Biochemist: How does a binder grip a site where aromatic rings and exposed backbone lie among long, charged side chains? It has to cover the greasy parts without stranding the polar ones.

Structural biologist: That is the problem on this face of NADH dehydrogenase [ubiquinone] 1 alpha subcomplex subunit 2. Every structure and binding effect we discuss is computed, not measured.

Biochemist: The target is: MAGIRALGAGLKELRIHMCQKSPSSQGARDFMESFYVPLKQRNPELPILVRECSEIEPRLWARYGYGAETSVPLSNMNKESIMQKINEFASGPRMR

The starting nanobody, numbered sequentially along its chain, is: QVQLQESGGGLVQAGGSLRLSCAASGRTFGIKSIGWFRQAPGKEREFVATVIIKIDVPVYADFVKGRFTLSRDNAKNMVYLQMNSLKPEDTAVYYCGALVGLDDDDPDDEEDYWGQGTQVTVSS

This is the structural model for those sequences.
Amino acid sequence: MAGIRALGAGLKELRIHMCQKSPSSQGARDFMESFYVPLKQRNPELPILVRECSEIEPRLWARYGYGAETSVPLSNMNKESIMQKINEFASGPRMR
Amino acid sequence: QVQLQESGGGLVQAGGSLRLSCAASGRTFGIKSIGWFRQAPGKEREFVATVIIKIDVPVYADFVKGRFTLSRDNAKNMVYLQMNSLKPEDTAVYYCGALVGLDDDDPDDEEDYWGQGTQVTVSS
Repeated sequence: MAGIRALGAGLKELRIHMCQKSPSSQGARDFMESFYVPLKQRNPELPILVRECSEIEPRLWARYGYGAETSVPLSNMNKESIMQKINEFASGPRMR
Repeated sequence: QVQLQESGGGLVQAGGSLRLSCAASGRTFGIKSIGWFRQAPGKEREFVATVIIKIDVPVYADFVKGRFTLSRDNAKNMVYLQMNSLKPEDTAVYYCGALVGLDDDDPDDEEDYWGQGTQVTVSS
């Protein structure tokens, strides 16, 4: 499984919002099925919080130190692309 | 090898504005994120703002509270920090910092590069 790595100390929290049934969240659901456990095993100290809500568009949030946070939409993105987005968030600010 | 050079610092009264510039040169294709950090006398360097290049999304420290805006000119390899509503506590040396990856898929292969810094002094 390419792309599952230690995400580094700068990233303090990930949050994933998705719909349990909508087509636009299918990639997010597939990500949860295939990649969540190996990612969490590789990053045991990183909180990865998942929220399922009716009729929402899926979104990835990242929190860093100094209260810094950002997000991107995940709508219609497949599970491999979602993993790549997470890896790209790991290239965010390093917070010593 | 990446070189970063800051400019635009200076003395300004509280409530004023400054625009910092960071020119990146060298092997800039490896930059994964680039932005601004600052260090006041007697304090640790702290994060201000950075952009993650591949997703082109800025990330700001909470203390910025909308006062600072980060932008880029990709054609010129320039990153800018527009600082508005400046306060005396913003006084610091501001550093451009970049995270550079030598191998795209290996996070252990990343290095930090820093400029020399530019002084920002906000008088009350």

What does the swap S33R do, in the binder's CDR1?

Structural biologist: Ser33 hydrogen-bonds to the backbone of the target's Ser91. With arginine, the modelled interface deteriorates sharply, and no reliable pose emerges. A long side chain probably cannot fit so near the target's backbone.

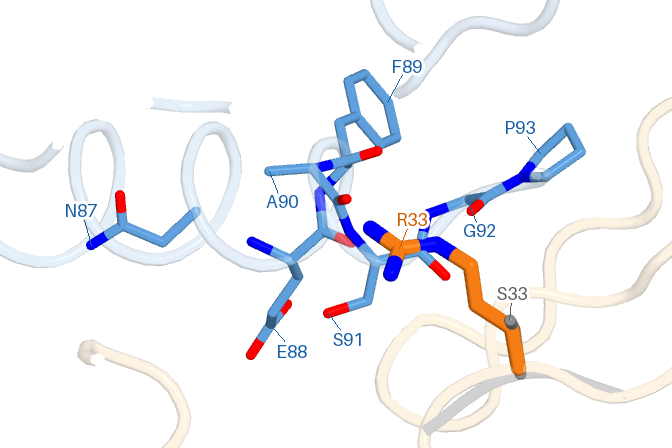
S33R laid onto the earlier pose near target Ser91, with the old side chain gray, the new one orange and target residues blue. These views use one predicted model apiece and draw its polar contacts as dashes; the text follows the consensus of the predictions, so the two can differ.

Biochemist: And S33R together with L99M?

Structural biologist: Leu99, in CDR3, rests against the target's Ser91 and Arg94. Again the modelled interface deteriorates severely, leaving the pose uncertain. S33R does that alone, so we learn little about methionine.

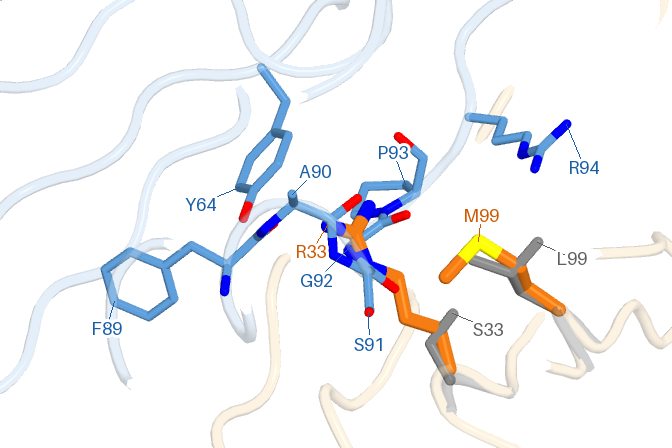
S33R and L99M laid onto the earlier pose near target Ser91 and Arg94.

Biochemist: What about I55L, in CDR2?

Structural biologist: Ile55 lies against Lys85, Glu88 and Phe89 on the target's helix. The modelled interface improves, and this mutant becomes the current lead. Leucine touches the same three residues, so the contacts alone don't explain it. Branching one carbon farther out may suit that surface.

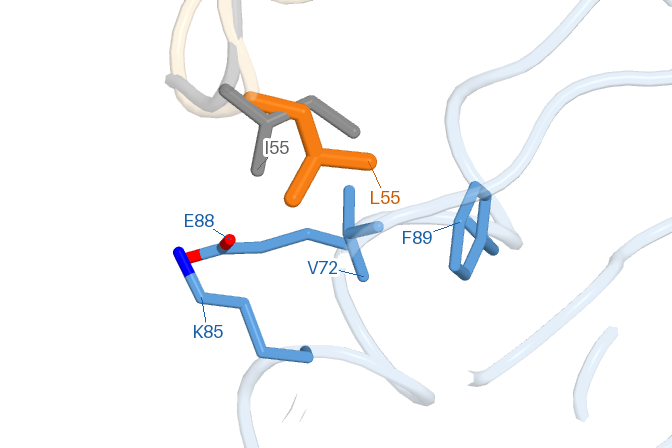
I55L beside target Lys85, Glu88 and Phe89.

Biochemist: How does T50Y fare?

Structural biologist: Thr50, in CDR2, touches the target's Pro93. Here the modelled interface deteriorates greatly. Tyrosine reaches Gly92 and Pro93, but the pose shifts. The binder's Phe37 gains Pro93, while its Phe47 loses Pro93 and Met95 and its Glu46 loses Tyr66. The ring seems to displace the framework.

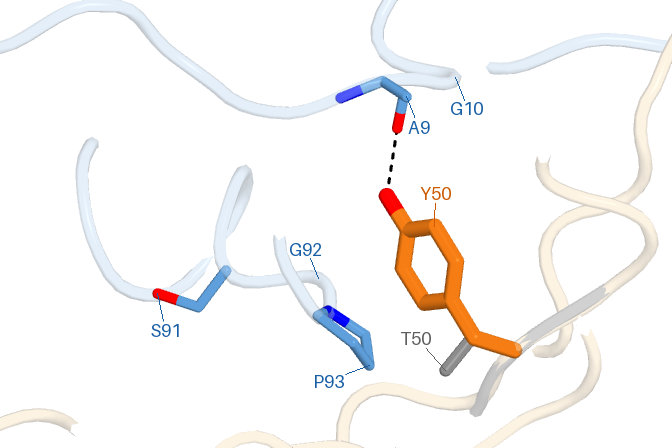
T50Y near target Gly92 and Pro93, with the old binder laid onto the new pose.

Biochemist: And K54R, in CDR2?

Structural biologist: Lys54 leans on the target's Glu88. The modelled interface is essentially unchanged, so lysine stays. Arginine adds a salt bridge to Glu88, but competition from water may cancel its benefit.

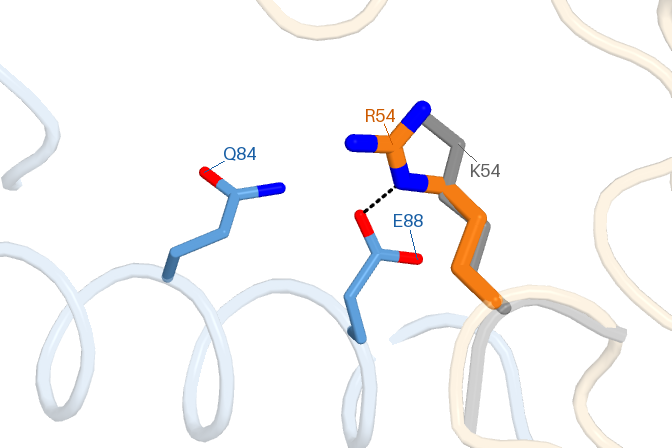
K54R beside target Gln84 and Glu88.

Biochemist: What happens with S33Y?

Structural biologist: It replaces the serine bonded to the target's Ser91, and the modelled interface deteriorates. Tyrosine touches Gly92 and Pro93 and hydrogen-bonds to Arg94's backbone. However, the binder's Thr50 loses Pro93, and its Ile52 and Leu99 lose Ser91. As with arginine, bulk is the likely trouble.

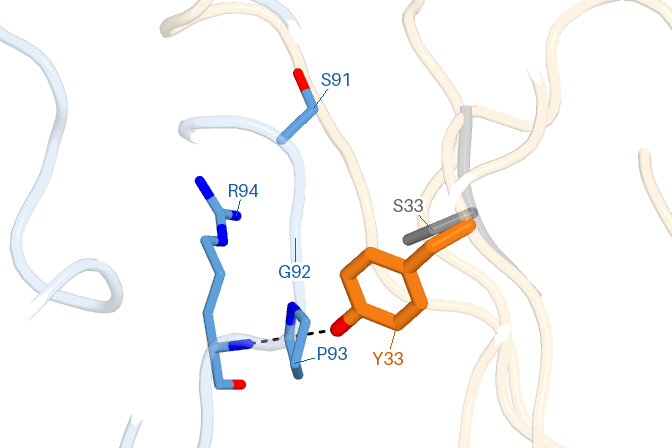
S33Y beside target Ser91 through Arg94.

Biochemist: Take G30R with D105E.

Structural biologist: Gly30, in CDR1, has no lasting target contact. Asp105, in CDR3, makes a backbone hydrogen bond and a salt bridge to the target's Arg5. The modelled interface improves, so both swaps join the current lead. Neither new residue touches the target steadily, and the binder's Lys32 loses Ser91. The contacts don't explain the gain, and neither swap can be credited separately.

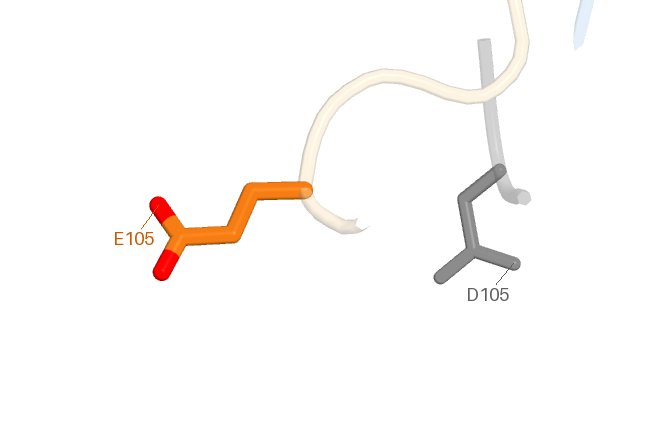
D105E with the old binder laid onto the new pose and no target residue close enough to draw.

Biochemist: What of L55I with V57A?

Structural biologist: Leu55 covers the target's Lys85, Glu88 and Phe89, while Val57, also in CDR2, grazes Thr70 and Val72. The modelled interface deteriorates markedly. Isoleucine keeps only Phe89, alanine makes no stable contact, and the binder's Pro58 loses its backbone hydrogen bond to Thr70. The loop may sit less snugly.

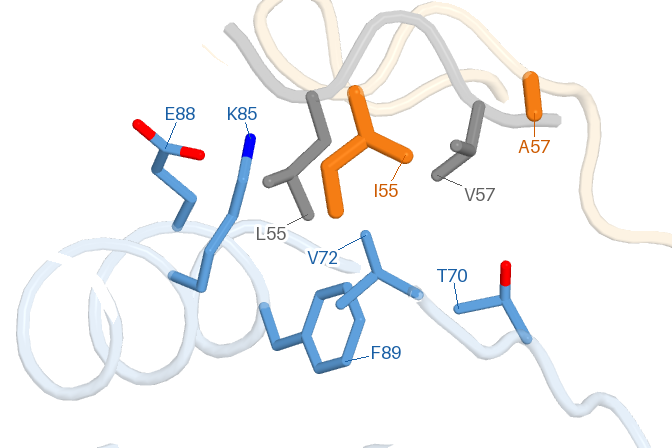
L55I and V57A near target Thr70, Val72 and Phe89.

Biochemist: And K54F plus D108Y?

Structural biologist: Lys54 touches the target's Glu88, and Asp108, in CDR3, forms a salt bridge with Arg5. This pair makes the modelled interface deteriorate heavily. Phenylalanine still meets Glu88, and tyrosine contacts Arg5 and Ala6, hydrogen-bonding to the latter's backbone. Both swaps remove a charge complementary to the target, so either could be responsible.

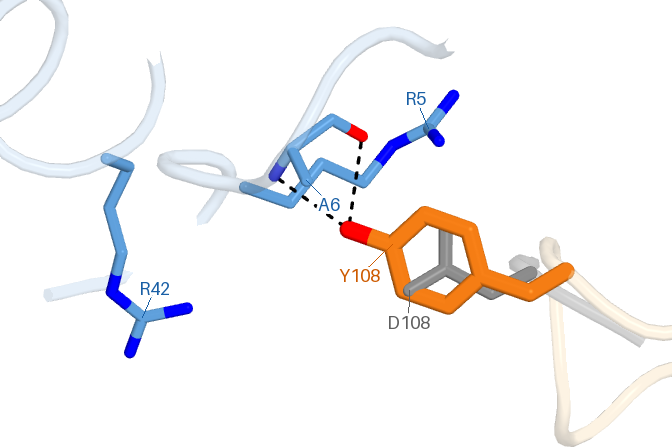
D108Y near target Arg5 and Ala6.

Biochemist: How about L55M?

Structural biologist: Starting from leucine on the target's Lys85, Glu88 and Phe89, the modelled interface deteriorates steeply. Methionine trades Lys85 for Val72, and the binder's Pro58 loses its bond to Thr70. Hydrophobicity apparently isn't enough without the shape.

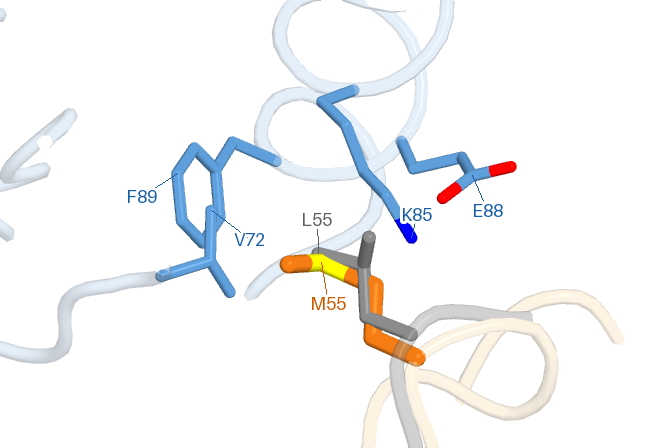
L55M among target Val72, Lys85, Glu88 and Phe89.

Biochemist: What do I52K and K54L do together?

Structural biologist: Ile52, in CDR2, sits against the target's Phe89, Ser91 and Gly92, and Lys54 against Glu88. The modelled interface deteriorates drastically, with no dependable pose. Burying a charge at 52 could be costly, though the swaps aren't separated.

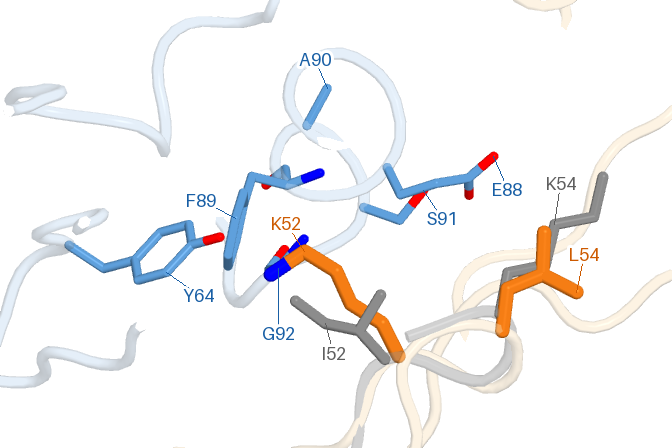
I52K and K54L laid onto the earlier pose near target Glu88 through Gly92.

Biochemist: And V59Y with D112G?

Structural biologist: Val59, in CDR2, nestles among the target's Tyr64, Thr70 and Pro93. Asp112, in CDR3, only brushes Arg94. The modelled interface deteriorates badly, and the binder finds no convincing placement. Tyrosine may overfill the space, or glycine may loosen CDR3.

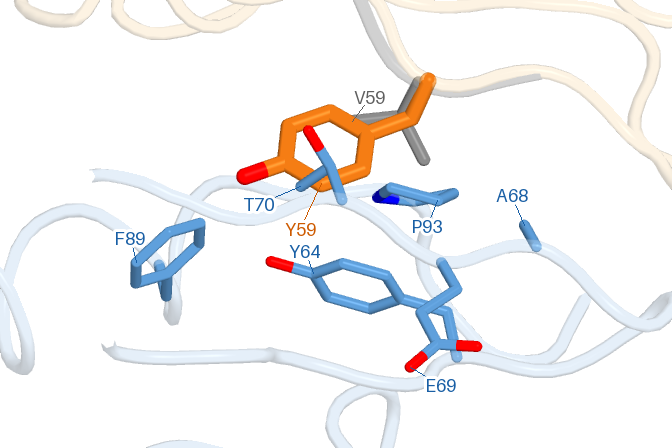
V59Y laid onto the earlier pose near target Tyr64, Thr70 and Pro93.

Biochemist: Suppose we have V59T and L99I.

Structural biologist: Val59 has those same three partners, and Leu99 has the target's Ser91 and Arg94. A large deterioration of the modelled interface follows. Threonine touches only Ala68, while isoleucine keeps leucine's partners. The binder's Glu110 gains a hydrogen bond to Ser91, but its Pro58 loses the one to Thr70. I suspect a hydroxyl suits that largely nonpolar patch poorly, though L99I may contribute.

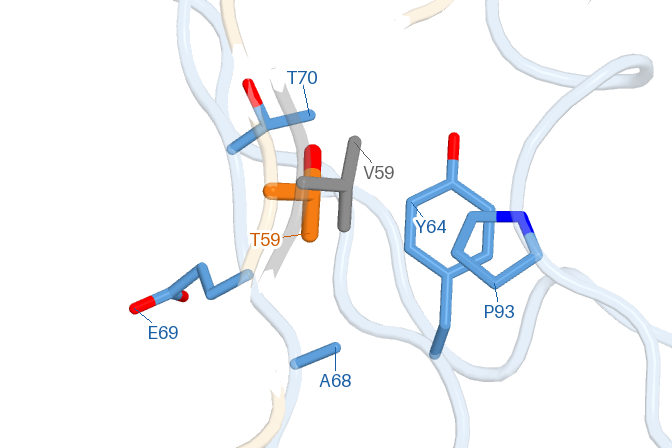
V59T near target Tyr64, Ala68, Thr70 and Pro93.

Biochemist: What about L55V?

Structural biologist: Leucine spans the target's Lys85, Glu88 and Phe89. With valine, the modelled interface deteriorates substantially. Only Phe89 remains, and the binder's Pro58 and Val59 lose Thr70 and Pro93 respectively. Valine's shorter reach probably unseats its neighbours.

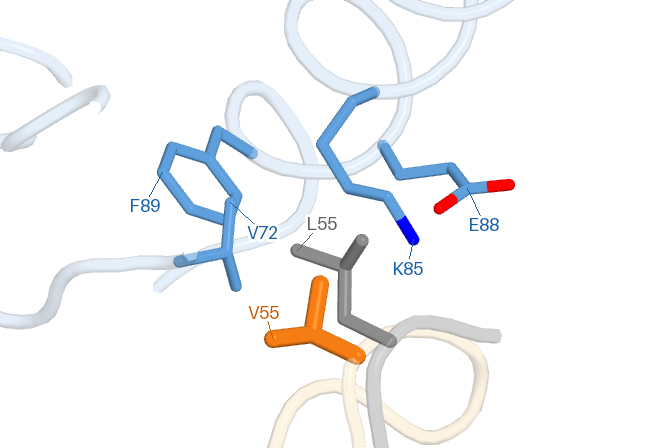
L55V near target Lys85, Glu88 and Phe89.

Biochemist: And K54H alongside L99N?

Structural biologist: Lys54 contacts the target's Glu88, and Leu99 contacts Ser91 and Arg94. The modelled interface deteriorates by a wide margin. Histidine stays on Glu88, but asparagine scarcely reaches either partner. Lost nonpolar packing is a plausible cause, as is the weaker charge at 54.

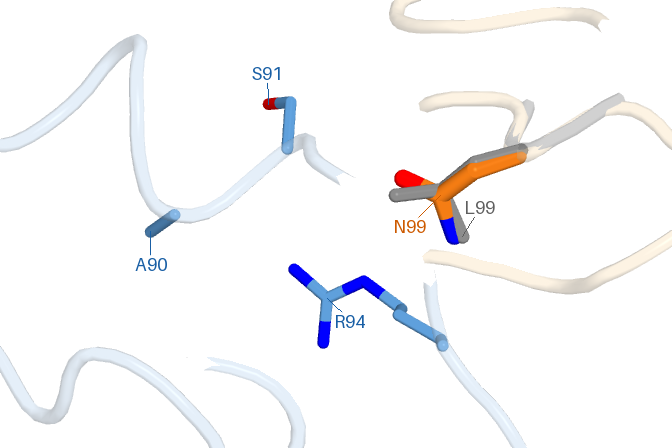
L99N near target Ser91 and Arg94.

Biochemist: What does L55I do by itself?

Structural biologist: It restores the original residue where leucine meets the target's Lys85, Glu88 and Phe89. The modelled interface deteriorates strongly. Isoleucine misses Lys85, and the bond from the binder's Pro58 to Thr70 disappears, as with methionine and valine. Leucine's shape seems to hold this loop in register.

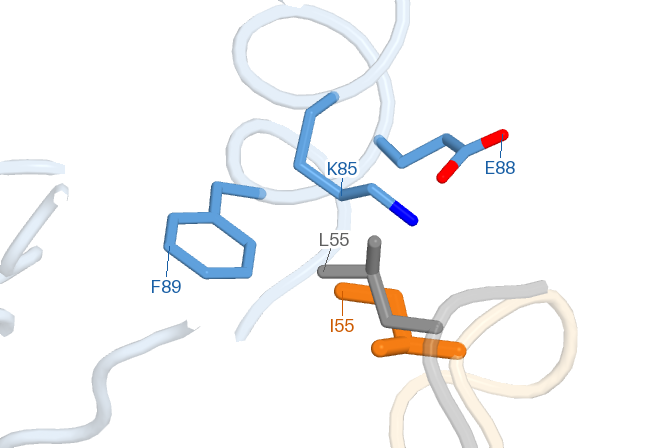
L55I near target Lys85, Glu88 and Phe89.

Biochemist: And P58L, in CDR2?

Structural biologist: Pro58 makes that backbone hydrogen bond to the target's Thr70. The modelled interface improves, making this mutant the current lead. Leucine keeps the bond and adds no contact, so the cause is unclear. Removing proline's ring may let the backbone settle against the target's strand.

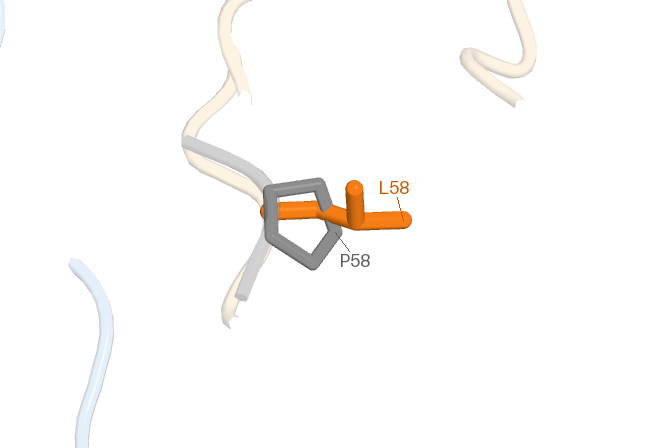
P58L with no target residue close enough to draw.

Biochemist: How do I52H and L55E fare?

Structural biologist: Ile52 rests on the target's Ser91 and Gly92, and Leu55 on Lys85, Glu88 and Phe89. The modelled interface deteriorates profoundly, and no pose is trustworthy. Two nonpolar contacts turn polar at once, and glutamate might also be repelled by Glu88.

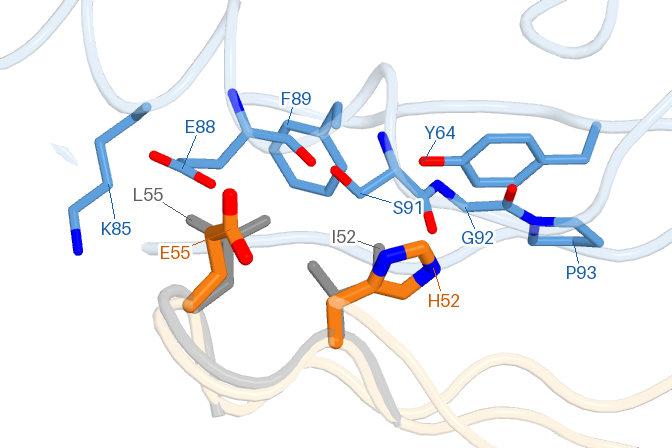
I52H and L55E laid onto the earlier pose near target Lys85, Glu88, Phe89 and Gly92.

Biochemist: What about V57Y?

Structural biologist: Val57 lightly touches the target's Thr70, Ser71, Val72 and Phe89. With tyrosine, the modelled interface deteriorates sharply and the pose becomes unreliable. Light contact evidently need not mean room for a ring.

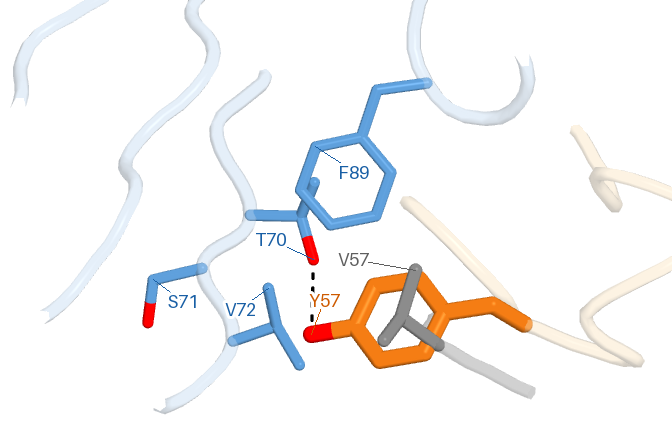
V57Y laid onto the earlier pose near target Thr70, Val72 and Phe89.

Biochemist: Which design comes out best overall?

Structural biologist: The one carrying G30R, I55L, P58L and D105E. Its modelled interface is confidently placed and greatly improved over the start: QVQLQESGGGLVQAGGSLRLSCAASGRTFRIKSIGWFRQAPGKEREFVATVIIKLDVLVYADFVKGRFTLSRDNAKNMVYLQMNSLKPEDTAVYYCGALVGLDDEDPDDEEDYWGQGTQVTVSS

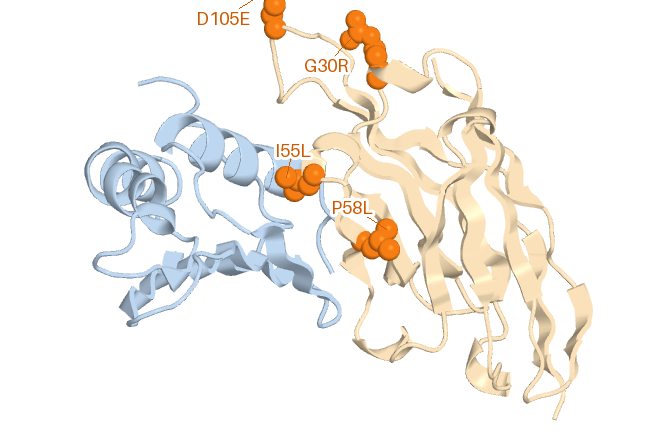
The final complex, with the target pale blue, the binder pale orange and side chains that differ from the start as orange spheres.

Biochemist: So what does this target want from a binder?

Structural biologist: The predictions favor compact nonpolar side chains: specifically Leu55 on the target's helix, with Ile52 over Ser91 and Gly92, Val59 among Tyr64, Thr70 and Pro93, and Leu99 against Ser91 and Arg94. The evidence for those last three comes only from paired swaps. Framework Phe47 covers Tyr66, Ala68 and Pro93.

They also favor hydrogen bonds involving backbone, from the binder's small Ser33 to Ser91, Leu58 to Thr70 and Asp62 to Tyr66. Around these, complementary charges remain: lysine or arginine at 54 by the target's Glu88, and the binder's Asp108 and Glu110 paired with Arg5 and Arg94. The predictions argue against bulk at 33, 50 and 57 and, less certainly, polar replacements at 52, 55, 59 and 99. An extra contact appears to be worth little if it disturbs the existing fit.